# Mutating a minibinder against a DUF960 family protein

The site on this DUF960 family protein from Turicibacter sanguinis poses a mixed chemical problem. Its largely helical surface interleaves aliphatic and aromatic side chains with amides and charges, so a binder has to cover nonpolar patches without depriving the neighbouring polar groups of partners.

Target sequence: MKRYLTSGVNEKVPIQIQLFCWNEYDKCNQNQESDYLHIFRIEAIQEVVGYKLNIIHEQEQPLYSCSHQINWNSLIDVDKIYIIKQDDYEIMLLAEEY

Starting minibinder, 63 residues: STMFYEILGQPVRIARKGDKYEVEVYYDDDGEETKRTLEFDANEYDMVEIADAVIEDIKDYLQ

Predicted structure:
């Protein structure tokens, strides 16, 4: 299985967030109830000093949603990432690239 | 289970083994492959923290 990412992901998504999303996807894919489309919504949660990120992993079939708060103090210019599973490859892309 | 990534140009393998993540980073030292292994308590580290630690280890190794 070949795994790809777009130039948009490479430019805008920090590697830490890429790895987080791949790991969450891989956990779902291993239980064989994984959809072909995985959605990661990224929300900033304002704190007294800086903020945290809330990353919501979603799929439709079967319906699944899980929220994760992570410590992150850099500005991120991405609010939605997709991972698409195909027969012979997987690709991470920005929602606007879909 | 074992997952494969690339971080700062280095192949990385991450496997969950019980309560730990085992991270292996592969280097090419003059045509020979070498491997560094890191371990993280999965109850204390999320993947973002692990990625940060791996990035720093790679930077230190290549320095």
């Amino acid at each position: 299985m070949k795994r790809y990412l777009t130039s948009g992901v490479n430019e805008k998504v920090p590697i830490q967030i890429q790895l987080f999303c791949w790991n969450e996807y891989d956990k779902c894919n291993q239980n064989q109830e994984s959809d072909y489309l995985h959605i990661f919504r990224i929300e900033a949660i304002q704190e007294v000093v800086g903020y945290k990120l809330n990353i919501i992993h979603e799929q439709e079939q079967p319906l699944y949603s899980c929220s994760h708060q992570i410590n992150w103090n850099s500005l991120i210019d991405v609010d939605k990432i997709y991972i698409i599973k195909q027969d012979d490859y997987e690709i991470m892309l920005l929602a606007e690239e879909y | 289970s074992t997952m494969f990534y690339e971080i700062l140009g280095q192949p990385v393998r991450i496997a969950r083994k019980g309560d730990k993540y085992e991270v292996e980073v592969y280097y090419d030292d003059d045509g020979e492959e070498t491997k560094r292994t890191l371990e993280f308590d999965a109850n204390e580290y999320d993947m973002v923290e692990i990625a940060d630690a791996v990035i720093e280890d790679i930077k230190d190794y290549l320095q």

All structures and binding outcomes here are computed predictions, with no measurement behind them.

The starting binder meets the target through its first strand and its helix. From the strand, M3 lies against target D26, Y5 against target L19 and W22, and I7 against target L19. From the helix, M47 covers target L19, F20 and N23, while V48, A51, D52 and I55 gather around target Q16. Every mutation below is in the binder and is made on the running best.

## Y21R and D52H

Y21, in the binder's third strand, grazes target N23, and helix residue D52 hydrogen-bonds to target Q16. Y21R with D52H may render the binder far less potent than the starting design, by prediction. No reliable complex emerges. The bulkier histidine may be unable to reproduce the hydrogen bond, though the arginine could also be responsible.

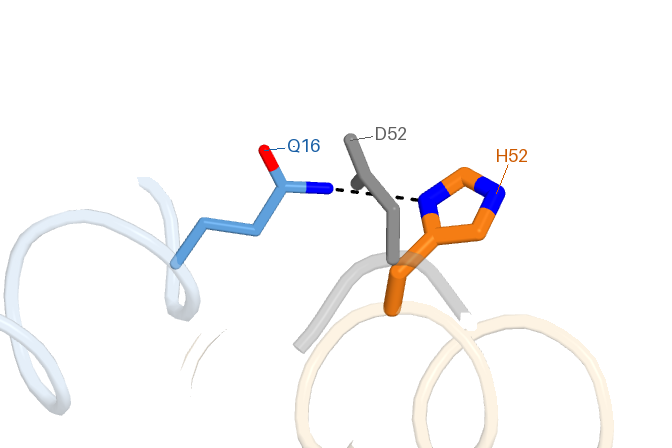
D52H beside target Q16, with the old side chain gray, the new one orange and target residues blue. Each close-up shows one of several predicted models, with close polar atoms joined by dashes; the text follows the consensus of the predictions, so the two can differ.

## M3I, E6A and A51R

M3 rests on target D26, E6 brushes target I15, and A51 sits against target Q16. Set against the running best, this variant is a much weaker predicted binder. Its placement is uncertain, plausibly because a long, charged arginine does not fit where a methyl group meets the target.

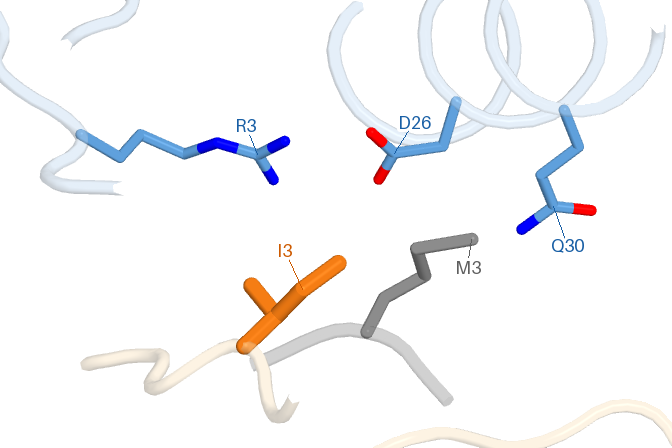
M3I laid onto the earlier design's pose, with target R3, D26 and Q30.

## D46N, D52N and A53H

Loop residue D46 lightly touches target I70, D52 hydrogen-bonds to target Q16, and A53 makes no lasting contact. Introduced together, these mutations are a predicted improvement for binding, and all are carried forward.

N52 keeps the hydrogen bond, N46 grazes target F20, and H53 stays off the interface, while binder I7 loosens its hold on target L19. Replacing carboxylates with similarly sized amides may lower the cost of shedding water beside a nonpolar patch, but no single mutation can be credited.

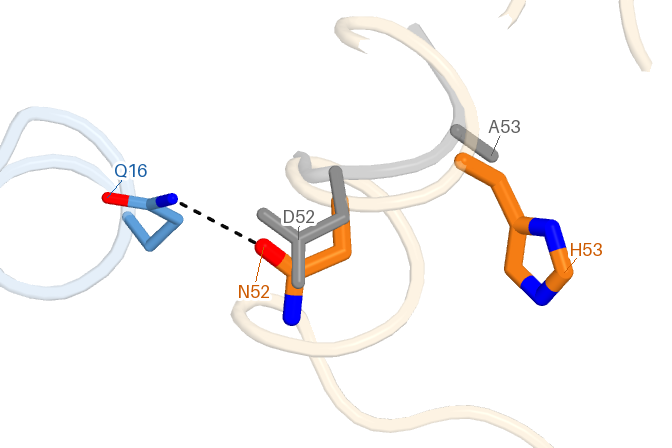
D52N and A53H, with target Q16.

## V48E and A51I

V48 nestles among target Q16, F20, I70 and W72, and A51 abuts Q16. For binding to the target, the pair is predicted to be strongly detrimental. The model finds no dependable pose. Glutamate would bring charge into a largely hydrophobic pocket, and isoleucine may crowd target Q16.

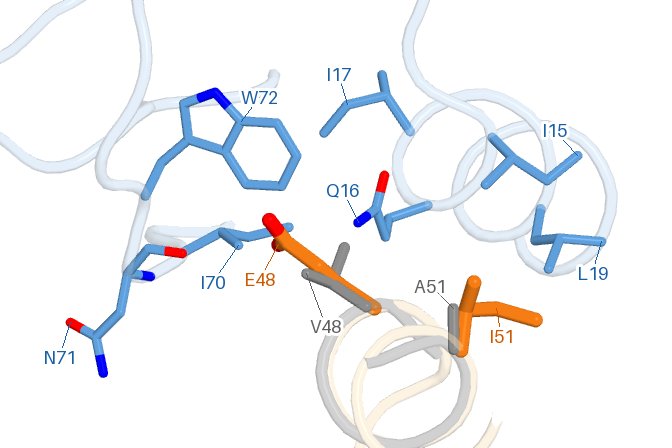
V48E and A51I laid onto the earlier design's pose, with target Q16, I70, W72 and their neighbours.

## V48L and N52Y

V48 occupies the pocket by target F20, I70 and W72, and N52 hydrogen-bonds to target Q16. V48L with N52Y is expected to leave the binder far less potent. The docking is unresolved. Leucine remains hydrophobic, so the trouble may lie in its shape or in the large ring replacing the amide.

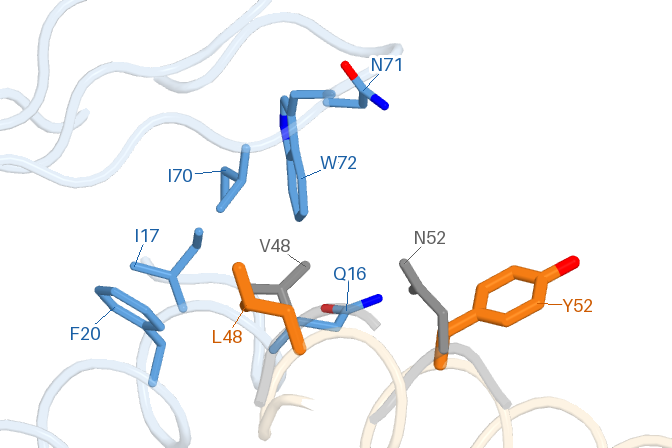
V48L and N52Y, with target Q16, F20, I70 and W72.

## E6D, V48M and I55Q

E6 skims target I15, V48 fills its pocket, and I55 leans on target Q16. Compared with the running best, this variant is a much weaker binder in the model, with no settled pose. Methionine may be too long for the pocket, and glutamine gives up a nonpolar contact.

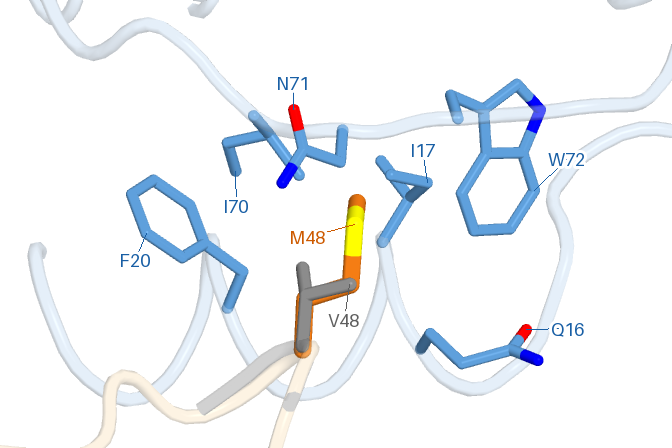
V48M laid onto the earlier design's pose, with target Q16, F20, I70 and W72.

## M47L and A51P

M47 spans target L19, F20 and N23, and A51 meets target Q16. In this binder, the pair is a major predicted setback for binding. No trustworthy interface forms. Proline lacks a backbone NH and probably distorts the helix, which obscures any effect of the leucine.

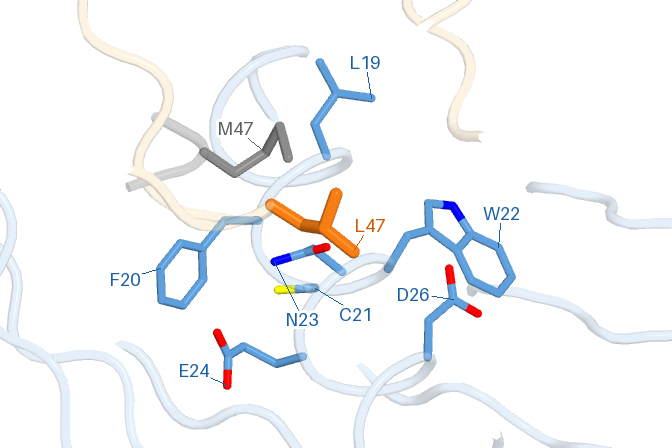
M47L laid onto the earlier design's pose, with target L19, F20, N23 and their neighbours.

## M3I and N52Y

In the running best, M3 only brushes target R3, W22 and D26, while N52 hydrogen-bonds to target Q16. For predicted binding, these mutations are highly detrimental. The binder has no clear placement. Both appeared in earlier unfavourable candidates, and losing the compact polar partner of target Q16 is one plausible cause.

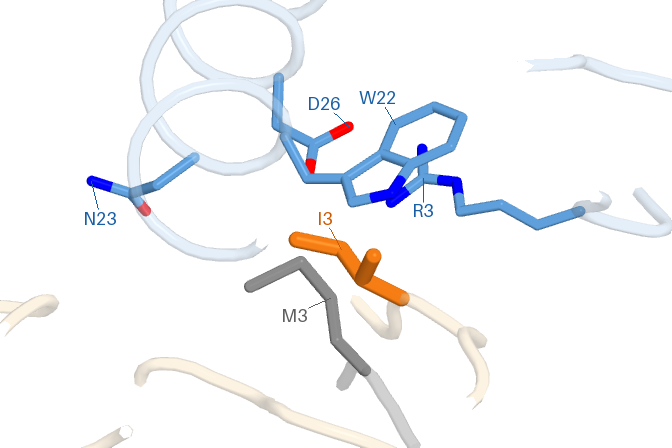
M3I, with target R3, W22, N23 and D26.

## M47L and A51G

M47 lies across target L19, F20 and N23, and the A51 methyl touches target Q16. M47L with A51G is predicted to make the binder much less potent. The complex is poorly defined. Glycine removes the methyl and tends to destabilize helices, while branched leucine may not follow the surface as methionine does.

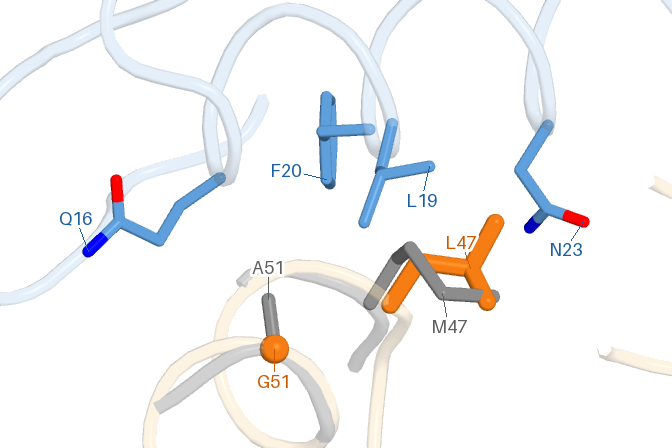
M47L and A51G laid onto the earlier design's pose, with target Q16, L19, F20 and N23.

## M47S and V48N

M47 and V48 together cover the target's hydrophobic patch, including L19, F20, I70 and W72. Set against the running best, the variant is a far weaker computed binder. It lacks a credible pose, probably because small polar side chains cannot replace that nonpolar packing.

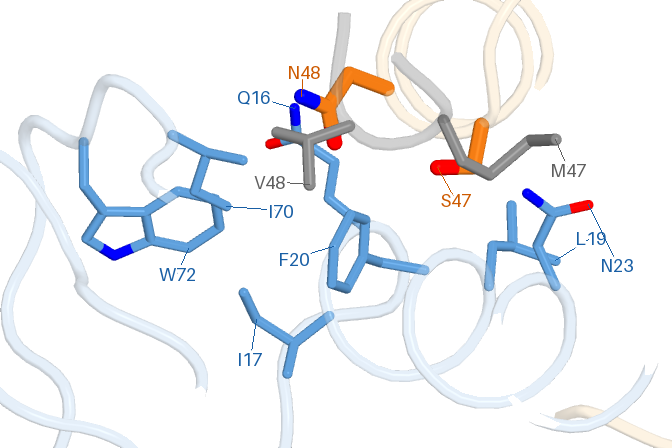
M47S and V48N, with target Q16, L19, F20, N23, I70 and W72.

## Y21K and A51L

In the running best, Y21 hydrogen-bonds to target N23, and A51 lies against target Q16. Introduced together, Y21K and A51L are a large setback for predicted binding. No convincing complex results. Lysine may miss the tyrosine's hydrogen bond, and leucine may be too bulky at 51.

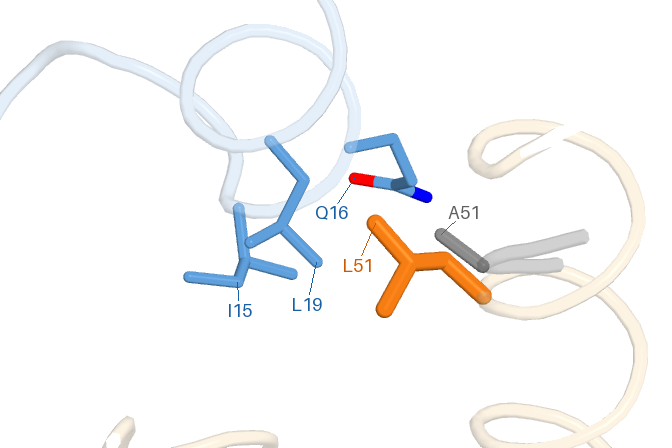
A51L, with target I15, Q16 and L19.

## Y5D and A51I

The Y5 ring rests on target L19 and W22, and A51 on target Q16. For binding to the target, this pair is modelled as severely detrimental. The pose is indeterminate. Aspartate would put a charge against nonpolar side chains, while isoleucine again enlarges position 51.

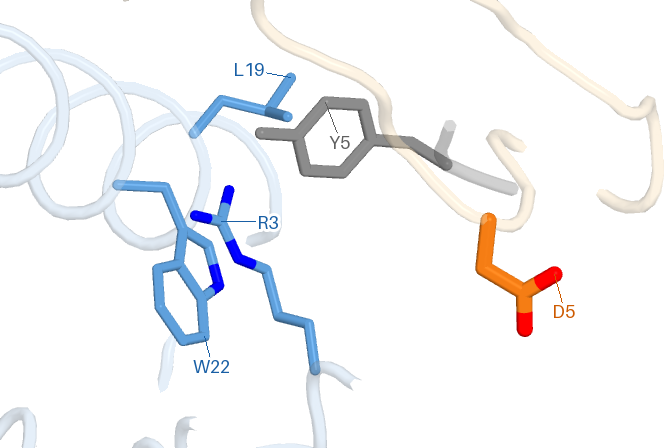
Y5D laid onto the earlier design's pose, with target R3, L19 and W22.

## M3I and Y5D

M3 grazes target R3, W22 and D26, and Y5 covers target L19 and W22. M3I with Y5D is expected to render the binder far less potent than the running best. A pose does form: I3 settles against target W22 and N23, but D5 only skims target I15 and L19. The gain at position 3 apparently cannot offset a carboxylate beside this hydrophobic surface.

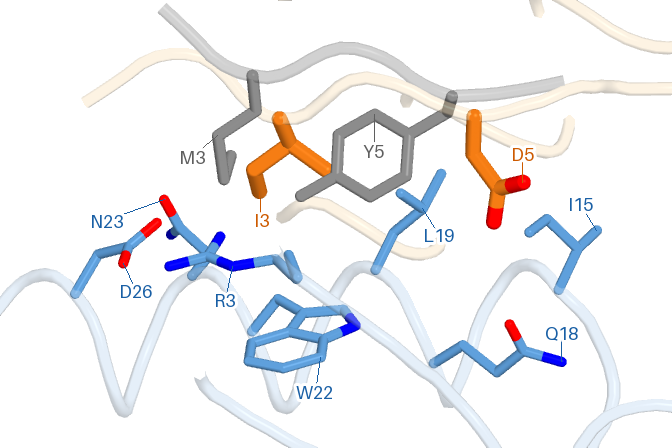
M3I and Y5D, with target I15, L19, W22, N23 and their neighbours.

## I7E and M47L

I7 lightly touches target I15 and L19, and M47 sits on target L19, F20 and N23. This variant is a much weaker predicted binder than the running best, and its orientation is unresolved. Glutamate brings charge near aliphatic residues. M47L recurs in unfavourable candidates, though never on its own.

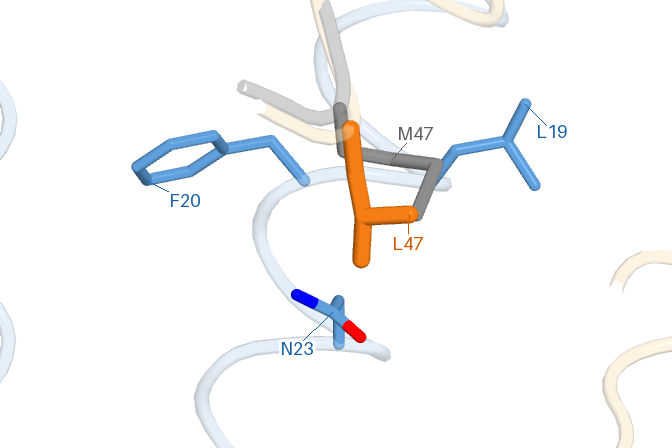
M47L laid onto the earlier design's pose, with target L19, F20 and N23.

## M3Q and I7P

M3 has glancing contacts with target R3, W22 and D26, as I7 does with target I15 and L19. Introduced into this binder, the pair is a severe computed setback for binding. No reliable pose remains. Such light contacts hardly explain the result, but proline may disrupt the strand's backbone hydrogen bonding.

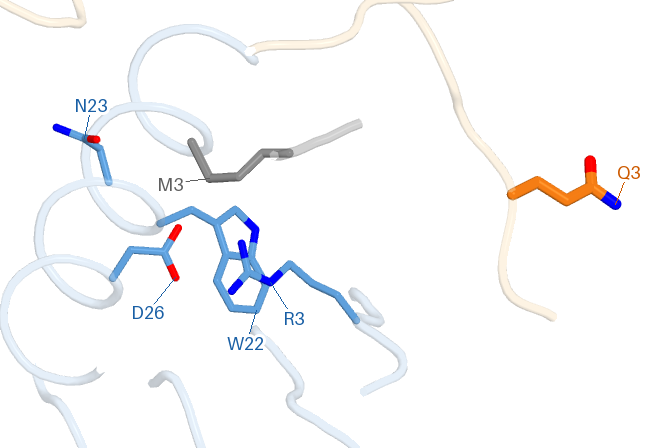
M3Q laid onto the earlier design's pose, with target R3, W22, N23 and D26.

## A51L and N52Q

A51 presses on target Q16, and N52 hydrogen-bonds to it. For binding, these mutations are predicted to be very detrimental. The model cannot place the binder with confidence. Glutamine retains the amide but adds a methylene, so both changes may overfill the space around target Q16.

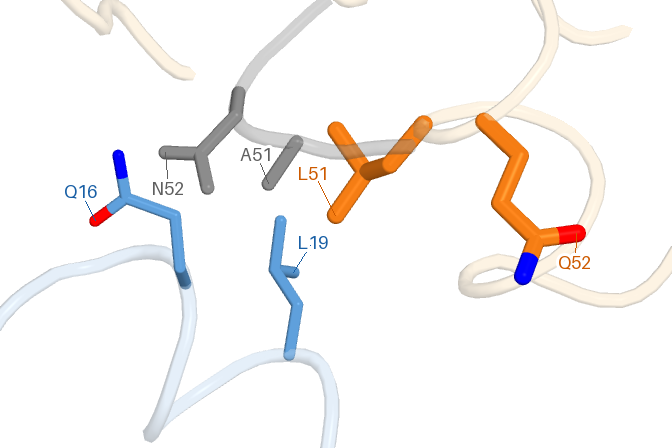
A51L and N52Q, with target Q16 and L19.

## F4N and Y5T

F4 makes no persistent target contact, while Y5 lies on target L19 and W22. F4N with Y5T is predicted to render the binder far more potent, and the candidate becomes the running best.

N4 stays off the interface, T5 keeps the contact with target L19, and binder M3 now packs against target W22 and N23. The smaller threonine may let the strand settle closer. Unlike aspartate, it is uncharged and offers target L19 a methyl group. The contribution of F4N cannot be separated.

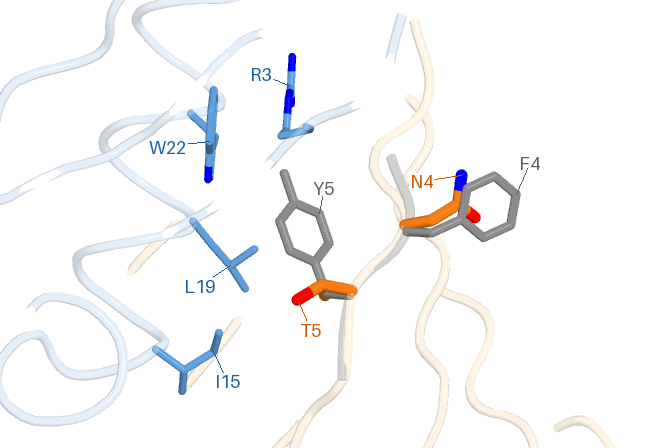
Y5T and F4N, with target R3, I15, L19 and W22.

## V48T and N52L

V48 sits among target Q16, F20, I70 and W72, and N52 hydrogen-bonds to Q16. Set against the running best, the variant is a far weaker predicted binder, without a dependable pose. Threonine keeps valine's shape but puts a hydroxyl into the pocket, and leucine cannot form the hydrogen bond. Either change may be responsible.

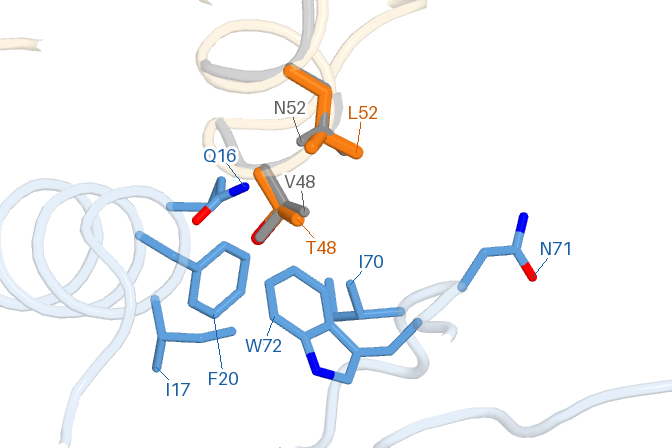
V48T and N52L laid onto the earlier design's pose, with target Q16, F20, I70 and W72.

## The resulting design

The best design carries F4N, Y5T, D46N, D52N and A53H. Its interface is modelled with confidence, and its predicted binding is far better than that of the starting design.

Final sequence: STMNTEILGQPVRIARKGDKYEVEVYYDDDGEETKRTLEFDANEYNMVEIANHVIEDIKDYLQ

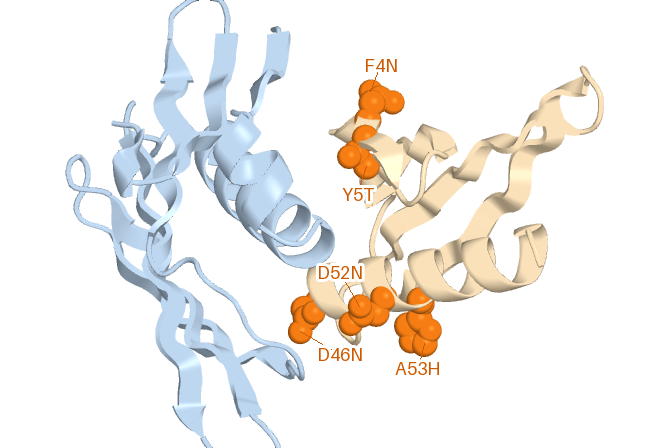
The whole final complex, with the target pale blue, the binder pale orange and side chains that differ from the start as orange spheres.

## What the predictions favor

Because the mutations come in groups, each positional preference is an inference. On the binder's helix, the predictions favor flexible, nonpolar M47 across target L19, F20 and N23, and compact V48 among target Q16, F20, I70 and W72. Target Q16 is best accompanied by small A51, nonpolar I55 and a short hydrogen-bonding side chain at 52, asparagine in the best design.

On the strands, they favor small, uncharged T5 against target L19 and M3 against target W22 and N23. Binder Y21 hydrogen-bonds to target N23, and binder S1, in the terminal loop, to target Q30.

The changes to avoid are acidic side chains at 5, 7 or 48, polar or longer replacements for V48, leucine or serine at 47, glycine at 51, added bulk at 51 or 52, and proline in the contacting strand or helix.